Antibody recognition of an acidic helical surface on shikimate kinase

A surface rich in glutamate poses a chemical problem: its carboxylates are well solvated, and a partner that covers them must replace that water with hydrogen bonds or opposite charges. On this shikimate kinase from an Acholeplasmataceae bacterium, such groups lay along helices among nonpolar side chains, and an antibody Fv had to accommodate both. All structures were modeled, so every effect on binding should be read as a prediction.

Target sequence: MKIYLIGLPGIGKTTIGKIISQKLEVDFYDTDELIKKEEKLSPKEIIIKYGEAHFRNIETEVLGLTEELDGVISCGGGIVERKENKRLFHGVVIYLKIDPKTLTLTDKDIESRPLLKDNSIEKLYQKRADKYLDFADITIDITAKTNEEIANEVIKYYENISNKWA

Starting Fv: VH: QVQLVQSGAEVKKPGSSVKVSCKASGYDSDTQGIHWVRQAPGQGLEWMGWITFFQGKPQYNEKFKGRVTITADKSTSTAYMELSSLRSEDTAVYYCARREIFRYYWGQGTTVTVSS VL: DIQMTQSPSSLSASVGDRVTITCKASQNIITLLAWYQQKPGKAPKSLISSATNLLSGVPSRFSGSGSGTDFTLTISSLQPEDFATYFCQQKMSSPRTFGQGTKVEIK

In silico complex, binder last:
Amino acid sequence: MKIYLIGLPGIGKTTIGKIISQKLEVDFYDTDELIKKEEKLSPKEIIIKYGEAHFRNIETEVLGLTEELDGVISCGGGIVERKENKRLFHGVVIYLKIDPKTLTLTDKDIESRPLLKDNSIEKLYQKRADKYLDFADITIDITAKTNEEIANEVIKYYENISNKWA
Amino acid sequence: QVQLVQSGAEVKKPGSSVKVSCKASGYDSDTQGIHWVRQAPGQGLEWMGWITFFQGKPQYNEKFKGRVTITADKSTSTAYMELSSLRSEDTAVYYCARREIFRYYWGQGTTVTVSS
Amino acid sequence: DIQMTQSPSSLSASVGDRVTITCKASQNIITLLAWYQQKPGKAPKSLISSATNLLSGVPSRFSGSGSGTDFTLTISSLQPEDFATYFCQQKMSSPRTFGQGTKVEIK
Repeated sequence: MKIYLIGLPGIGKTTIGKIISQKLEVDFYDTDELIKKEEKLSPKEIIIKYGEAHFRNIETEVLGLTEELDGVISCGGGIVERKENKRLFHGVVIYLKIDPKTLTLTDKDIESRPLLKDNSIEKLYQKRADKYLDFADITIDITAKTNEEIANEVIKYYENISNKWA
Repeated sequence: QVQLVQSGAEVKKPGSSVKVSCKASGYDSDTQGIHWVRQAPGQGLEWMGWITFFQGKPQYNEKFKGRVTITADKSTSTAYMELSSLRSEDTAVYYCARREIFRYYWGQGTTVTVSS
Repeated sequence: DIQMTQSPSSLSASVGDRVTITCKASQNIITLLAWYQQKPGKAPKSLISSATNLLSGVPSRFSGSGSGTDFTLTISSLQPEDFATYFCQQKMSSPRTFGQGTKVEIK
């Protein structure tokens, strides 16, 4: 069983993904944390040292690795930037959609995600919204919902899809 | 850091089976699959299949359909590859390899010789 | 299955030469290509992942380039320890196929 969460940086994909994984009693993974664990460098540090194109190659490699994993996988906000990555999703892809005007970013969110330093969240939304929709099997509007409510919605939709394929 | 130790060389008769073990030290289940690759004398590398300790469900190269069985024992951090109905063409060095995100760590190889 | 074709099958070179090895995939594998070095009687050693990602502990004279179907391994200044066989491998889909290898020999 694989559930992929995609969406803008800073929307709480990791927190929501952990709640889902606890409720379903499955493992949780985060693509950016997998990169950091292996490279000993954050996505920001990799982009500064080697450039964005290099980071996108690494990101594609981690996405390919998820074929070997089972559970809930929170994806970096830029995982949709390379269209070809779509072929590497091996499960249900859920877009957590938010009105960017309602999103408050912390300094930690900005420091860990270098593209947010140079772009407003609204600019990233405009650039990526159609890409998230293209990648997603399911889109869930998370605006004004608690993490618990969002997690329950994800599980509901996933179970409907799994029953259709069983 | 990661070390893979394989079982020793084997000489087998055609029609028999061989089971090669691969003990992984420094195992980390988050990102780890064990892959099996063989190399016939003077030839290239041939991917046989893989398994994760987490799921225990193997994937096989269809070329070996019905002859290869890959298993794993999480309690001992050991993976196994069994090849049945051996033929002389199965004479090769059999490697296990642990995939992390970007790198494979390879075992030392196990020579299997199939001769009548 | 995705076929991986290396070129050349072998080459002779001198210490200090620039060596280029190519690998062509029968289908688009994005950047999911790895390069390995293998010396006689030894297991393969990982050199490059993700087409261009030089792994830690690998000398900087090695580099990789390409995406899609066409990939290149370059050794900028060949050293005595670089005489070996080099393999590419696609990691896009099962079976994880390898190129046939390129043997780099001393001239």

Antibody residues are marked HC (heavy chain) or LC (light chain) and numbered sequentially along each chain; unmarked residues belong to the target. Each design was made from the current lead, initially the starting Fv, and compared with it.

The first design was LC T31Q. The threonine, in CDR-L1, packed against Asn57 and hydrogen-bonded to Arg82. Checked computationally, the substitution looked like a downgrade. Glutamine only grazed both partners, and nearby LC Thr52 lost its hydrogen bond to Asn57. The longer side chain probably fitted poorly where a short hydroxyl-bearing one had sufficed.

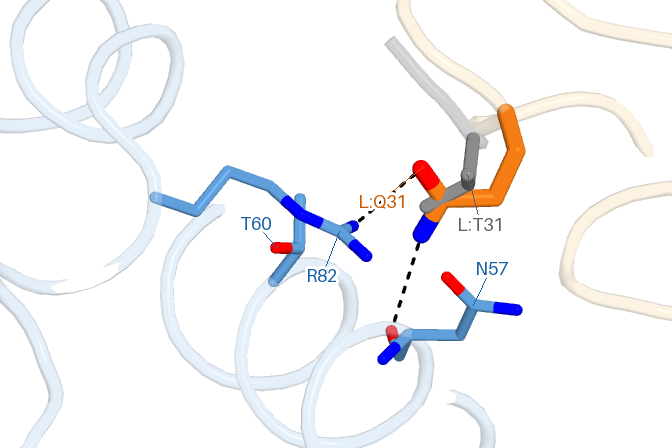
LC T31Q beside Asn57, Thr60 and Arg82, with the old side chain gray, the new one orange and target residues blue. These views use one predicted model apiece and draw its polar contacts as dashes; the text goes by what most predictions agree on, which may be fewer bonds.

HC F102L was combined with LC M92F. The phenylalanine, in CDR-H3, lay against Glu38, Glu39, Ile58, Glu61 and Val62, and the methionine, in CDR-L3, against Arg87 and Leu88. The pair was predicted to bind better and became the current lead. HC Leu102 kept Ile58 and Glu61 and made a backbone hydrogen bond to Glu38, while LC Phe92 retained the methionine's partners. A smaller residue may have fitted better among the glutamates, but neither substitution was tested alone.

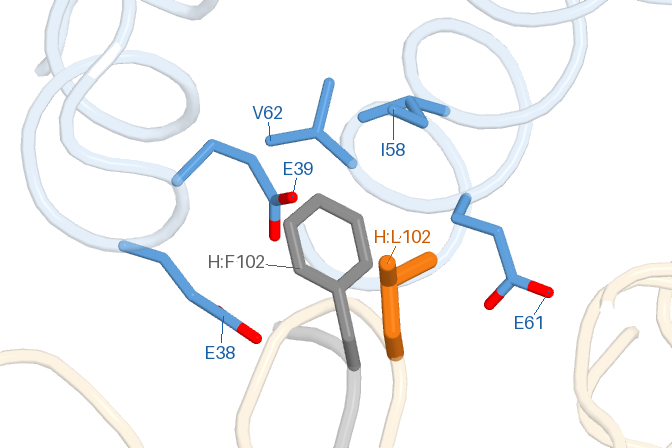
HC F102L among Glu38, Glu39, Ile58, Glu61 and Val62.

HC I101Q/L102Y altered that leucine and its neighbor. HC Ile101 packed against Leu34, Ile35, Glu38, Glu61 and Val62, and its backbone hydrogen-bonded to Glu38. In the model, the pair seemed to hurt binding severely. No reliable complex emerged. An amide in a partly nonpolar groove, a bulky phenol beside it, or both could have been responsible.

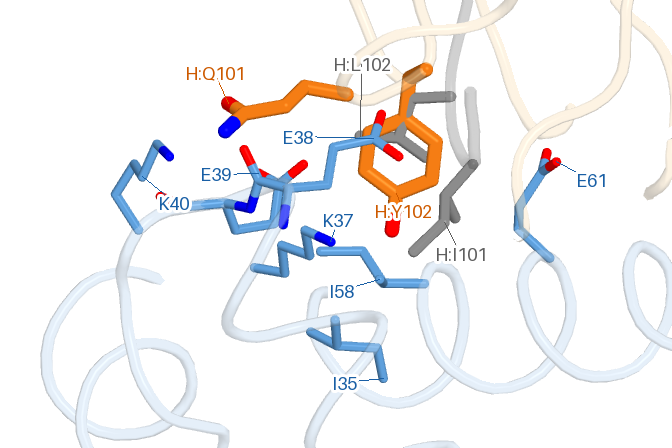
HC I101Q/L102Y laid onto the earlier pose, near Ile35, Glu38, Glu39, Ile58 and Glu61.

In HC F54N/LC F92L, the first phenylalanine, in CDR-H2, had rested on Asp27 and the second on Arg87 and Leu88. Predicted binding was about as strong as in the current lead, which was retained. HC Asn54 only brushed Asp27 and Tyr29, and LC Leu92 kept Arg87 alone. Neither ring appeared essential, although new CDR-H3 packing may have offset the losses.

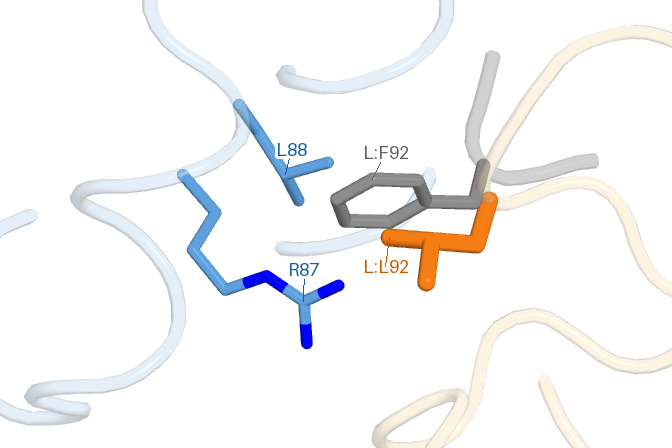
LC F92L beside Arg87 and Leu88.

HC S29R/LC F92L paired the same leucine with a change in CDR-H1, where the serine scarcely reached Lys37. This design looked about even with the current lead in the prediction and was not adopted. The arginine merely skimmed Phe28 and Tyr29, and LC Leu92 again packed on Arg87. A positive charge without an acidic partner apparently offered little.

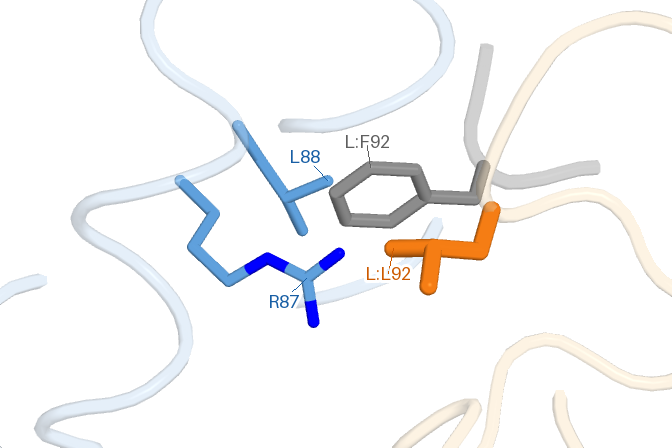
LC F92L in this design, with Arg87 and Leu88.

HC I101E/LC F92Y replaced the isoleucine lying against Leu34, Ile35 and Val62 and the ring on Arg87 and Leu88. The computed result was a large impairment. The Fv found no dependable placement. A carboxylate pressed between Glu38 and Glu61 was the likelier cause, although the tyrosine's effect could not be separated.

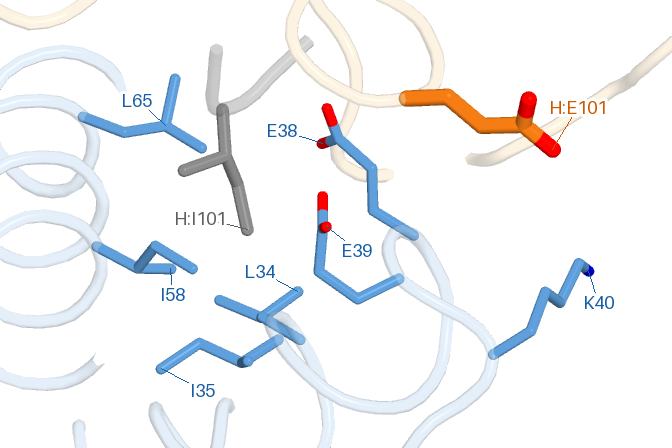
HC I101E laid onto the earlier pose, near Leu34, Ile35, Glu38, Glu39 and Leu65.

Next came HC Q55L/LC I30T. The glutamine, in CDR-H2, hydrogen-bonded to Asp27, Tyr29 and the Asp70 backbone; the isoleucine, in CDR-L1, packed on Glu84 and Leu88. Modeling indicated a major downgrade. Leucine still touched Asp70 but made none of those bonds, and threonine kept only Glu84. Lost polar pairing and lost nonpolar cover may both have contributed.

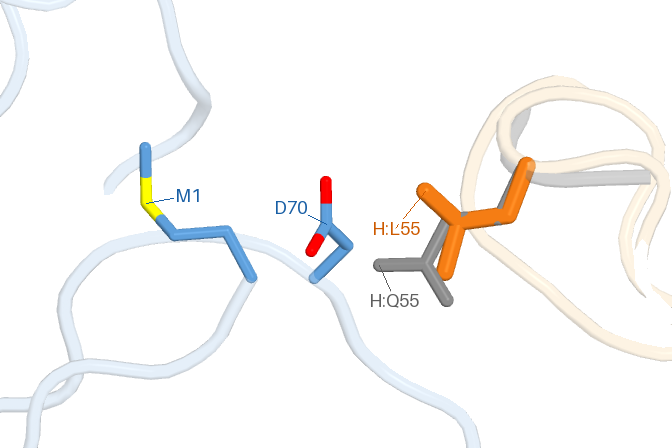
HC Q55L near Met1 and Asp70, with the old binder laid onto the new pose.

LC N53F changed a CDR-L2 asparagine that made only glancing contact with His54. It was predicted to bind better and became the current lead. Phenylalanine packed against both Tyr50 and His54, and framework residue LC Ser49 gained a hydrogen bond to Glu61. The ring probably helped by covering an aromatic patch that asparagine had left largely unused.

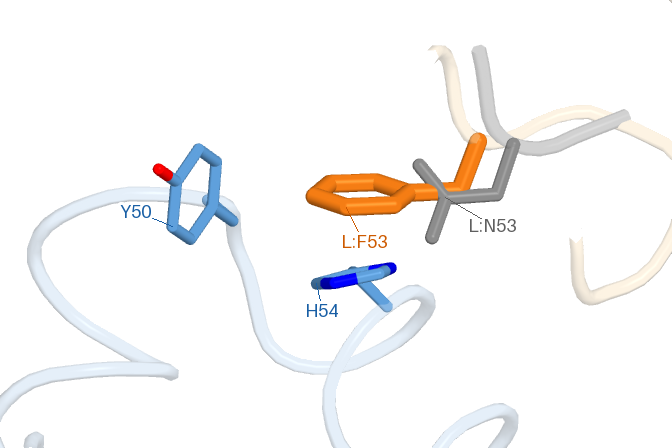
LC N53F beside Tyr50 and His54.

HC I101G removed the side chain that spanned Leu34, Ile35, Glu38, Glu61 and Val62. This appeared to weaken modeled binding greatly. Glycine hardly met Glu38, the Fv shifted, and even LC Thr31 lost Asn57 and Arg82. The isoleucine thus seemed to anchor the whole interface, although glycine may also have loosened the loop.

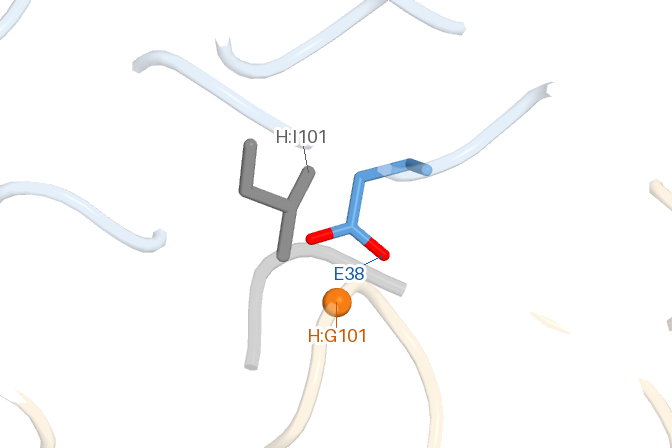
HC I101G near Glu38, with the old binder laid onto the new pose.

LC F53H exchanged the ring on Tyr50 and His54 for an imidazole. Predicted binding was weaker than in the current lead. Histidine hydrogen-bonded to Glu39 and His54 and touched Ile58, but no longer packed on Tyr50. Hydrogen bonds that compete with water probably could not repay the lost aromatic contact.

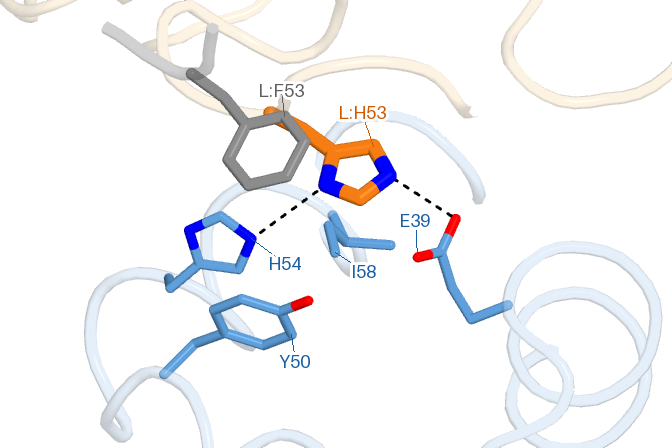
LC F53H with Glu39, Tyr50, His54 and Ile58.

HC K57Y/LC F53N changed a CDR-H2 lysine at the fringe of Asp70 and the same ring on Tyr50 and His54. The prediction was a long step backward. The tyrosine found no stable partner, while asparagine bonded to Glu39, touched His54 and Ile58, and missed Tyr50. Undoing the earlier gain likely explained part of the drop; CDR-H2 also lost its contacts with Asp27.

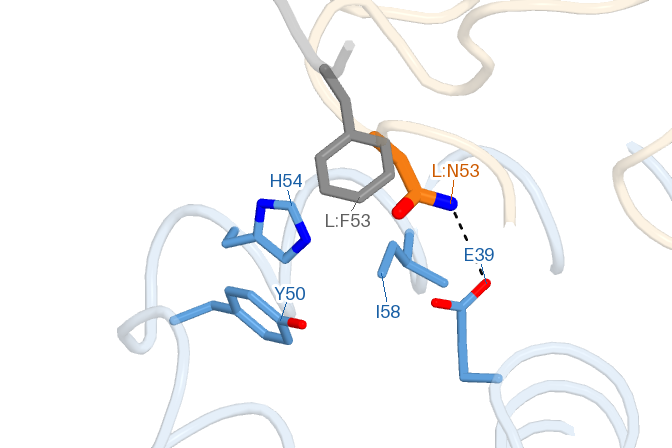
LC F53N with Glu39, Tyr50, His54 and Ile58.

HC I101L put an isomer in place of the isoleucine packed between the helices bearing Leu34 and Val62. The computed effect was roughly neutral, and isoleucine was kept. Leucine retained Ile35, Glu38, Glu61 and Val62, though not Leu34 or the backbone hydrogen bond. Nonpolar bulk seemed to matter more than exact branching.

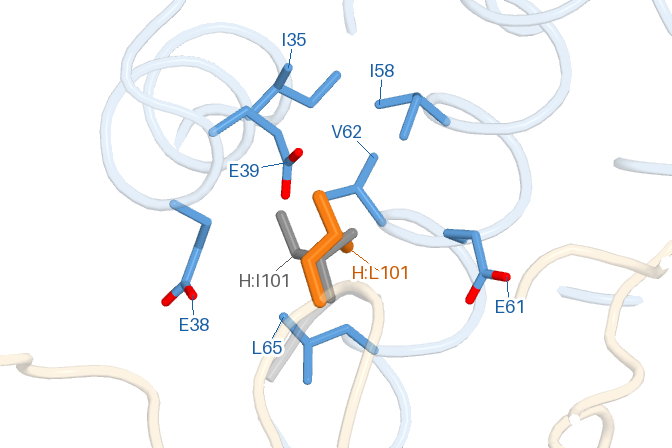
HC I101L among Ile35, Glu38, Glu61, Val62 and Leu65.

HC F54N/LC S50K replaced the ring on Asp27 and a CDR-L2 serine that packed on Asn57 and bonded to Glu61 through side chain and backbone. Modeling showed a severe downgrade. No trustworthy binding mode remained. Because HC F54N had been tolerated in another pairing, suspicion fell on the lysine, which was probably too long for this close contact despite its complementary charge.

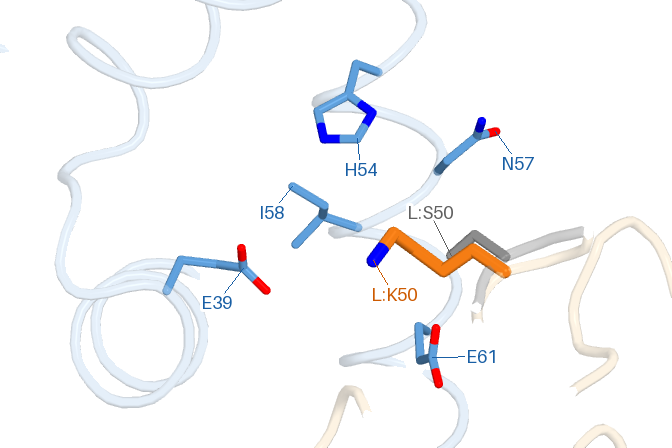
LC S50K near Glu39, His54, Asn57, Ile58 and Glu61.

LC N28R/F92W altered a CDR-L1 asparagine whose backbone bonded to Arg87 and the ring on Arg87 and Leu88. The pair was predicted to bind worse. Arginine formed a salt bridge with Glu84 and tryptophan extended its packing to that residue, but the backbone bond disappeared and LC Ile30 lost Leu88. The larger side chains may have crowded the existing fit.

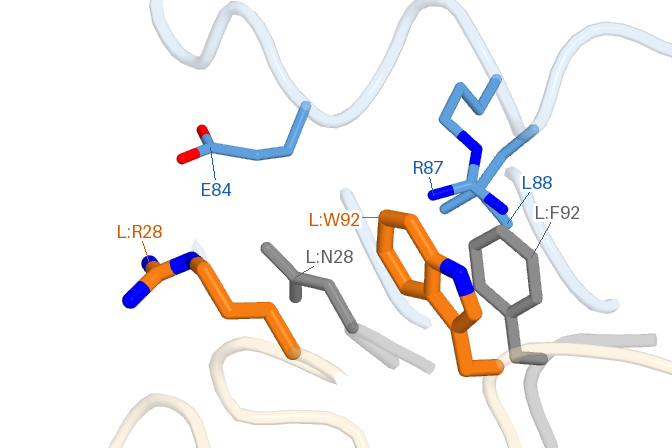
LC N28R/F92W with Glu84, Arg87 and Leu88.

The best design overall carried HC F102L, LC N53F and LC M92F. It was predicted to bind far better than the starting Fv, with a confidently modeled interface.

Final Fv: VH: QVQLVQSGAEVKKPGSSVKVSCKASGYDSDTQGIHWVRQAPGQGLEWMGWITFFQGKPQYNEKFKGRVTITADKSTSTAYMELSSLRSEDTAVYYCARREILRYYWGQGTTVTVSS VL: DIQMTQSPSSLSASVGDRVTITCKASQNIITLLAWYQQKPGKAPKSLISSATFLLSGVPSRFSGSGSGTDFTLTISSLQPEDFATYFCQQKFSSPRTFGQGTKVEIK

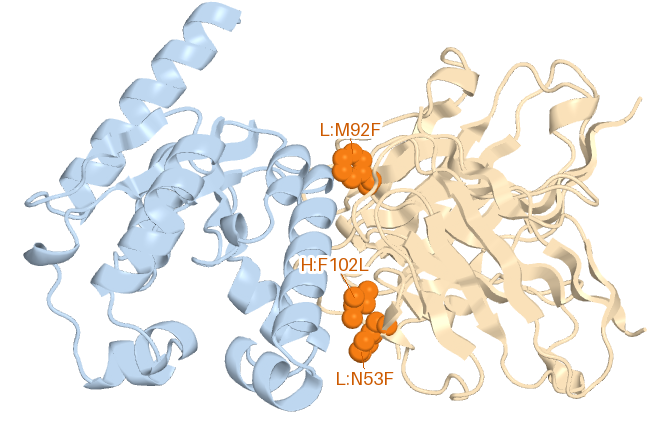
The final complex, with the target pale blue, the Fv pale orange and side chains differing from the start as orange spheres.

The predictions favored a branched hydrocarbon, isoleucine or leucine, at HC 101 against Ile35 and Val62, and phenylalanine at LC 53 against Tyr50 and His54. Threonine was preferred to glutamine at LC 31. Paired substitutions gave less certain support for leucine at HC 102, phenylalanine or leucine at LC 92, a small serine at LC 50, isoleucine at LC 30 and a hydrogen-bonding glutamine at HC 55. Around these positions, untested salt bridges joined LC Lys91 to Glu61, LC Arg96 to Glu67 and Glu68, HC Arg99 to Glu68, HC Arg103 to Glu39 and HC Asp30 to Lys37.

The predictions disfavored emptying HC 101, and probably placing polar or acidic groups there. They also argued against trading the LC 53 ring for hydrogen bonds, or putting long side chains where short ones already fitted. Acidic as the surface was, no design with an added positive charge improved predicted binding; the gains came from better-fitting nonpolar groups within an existing polar network.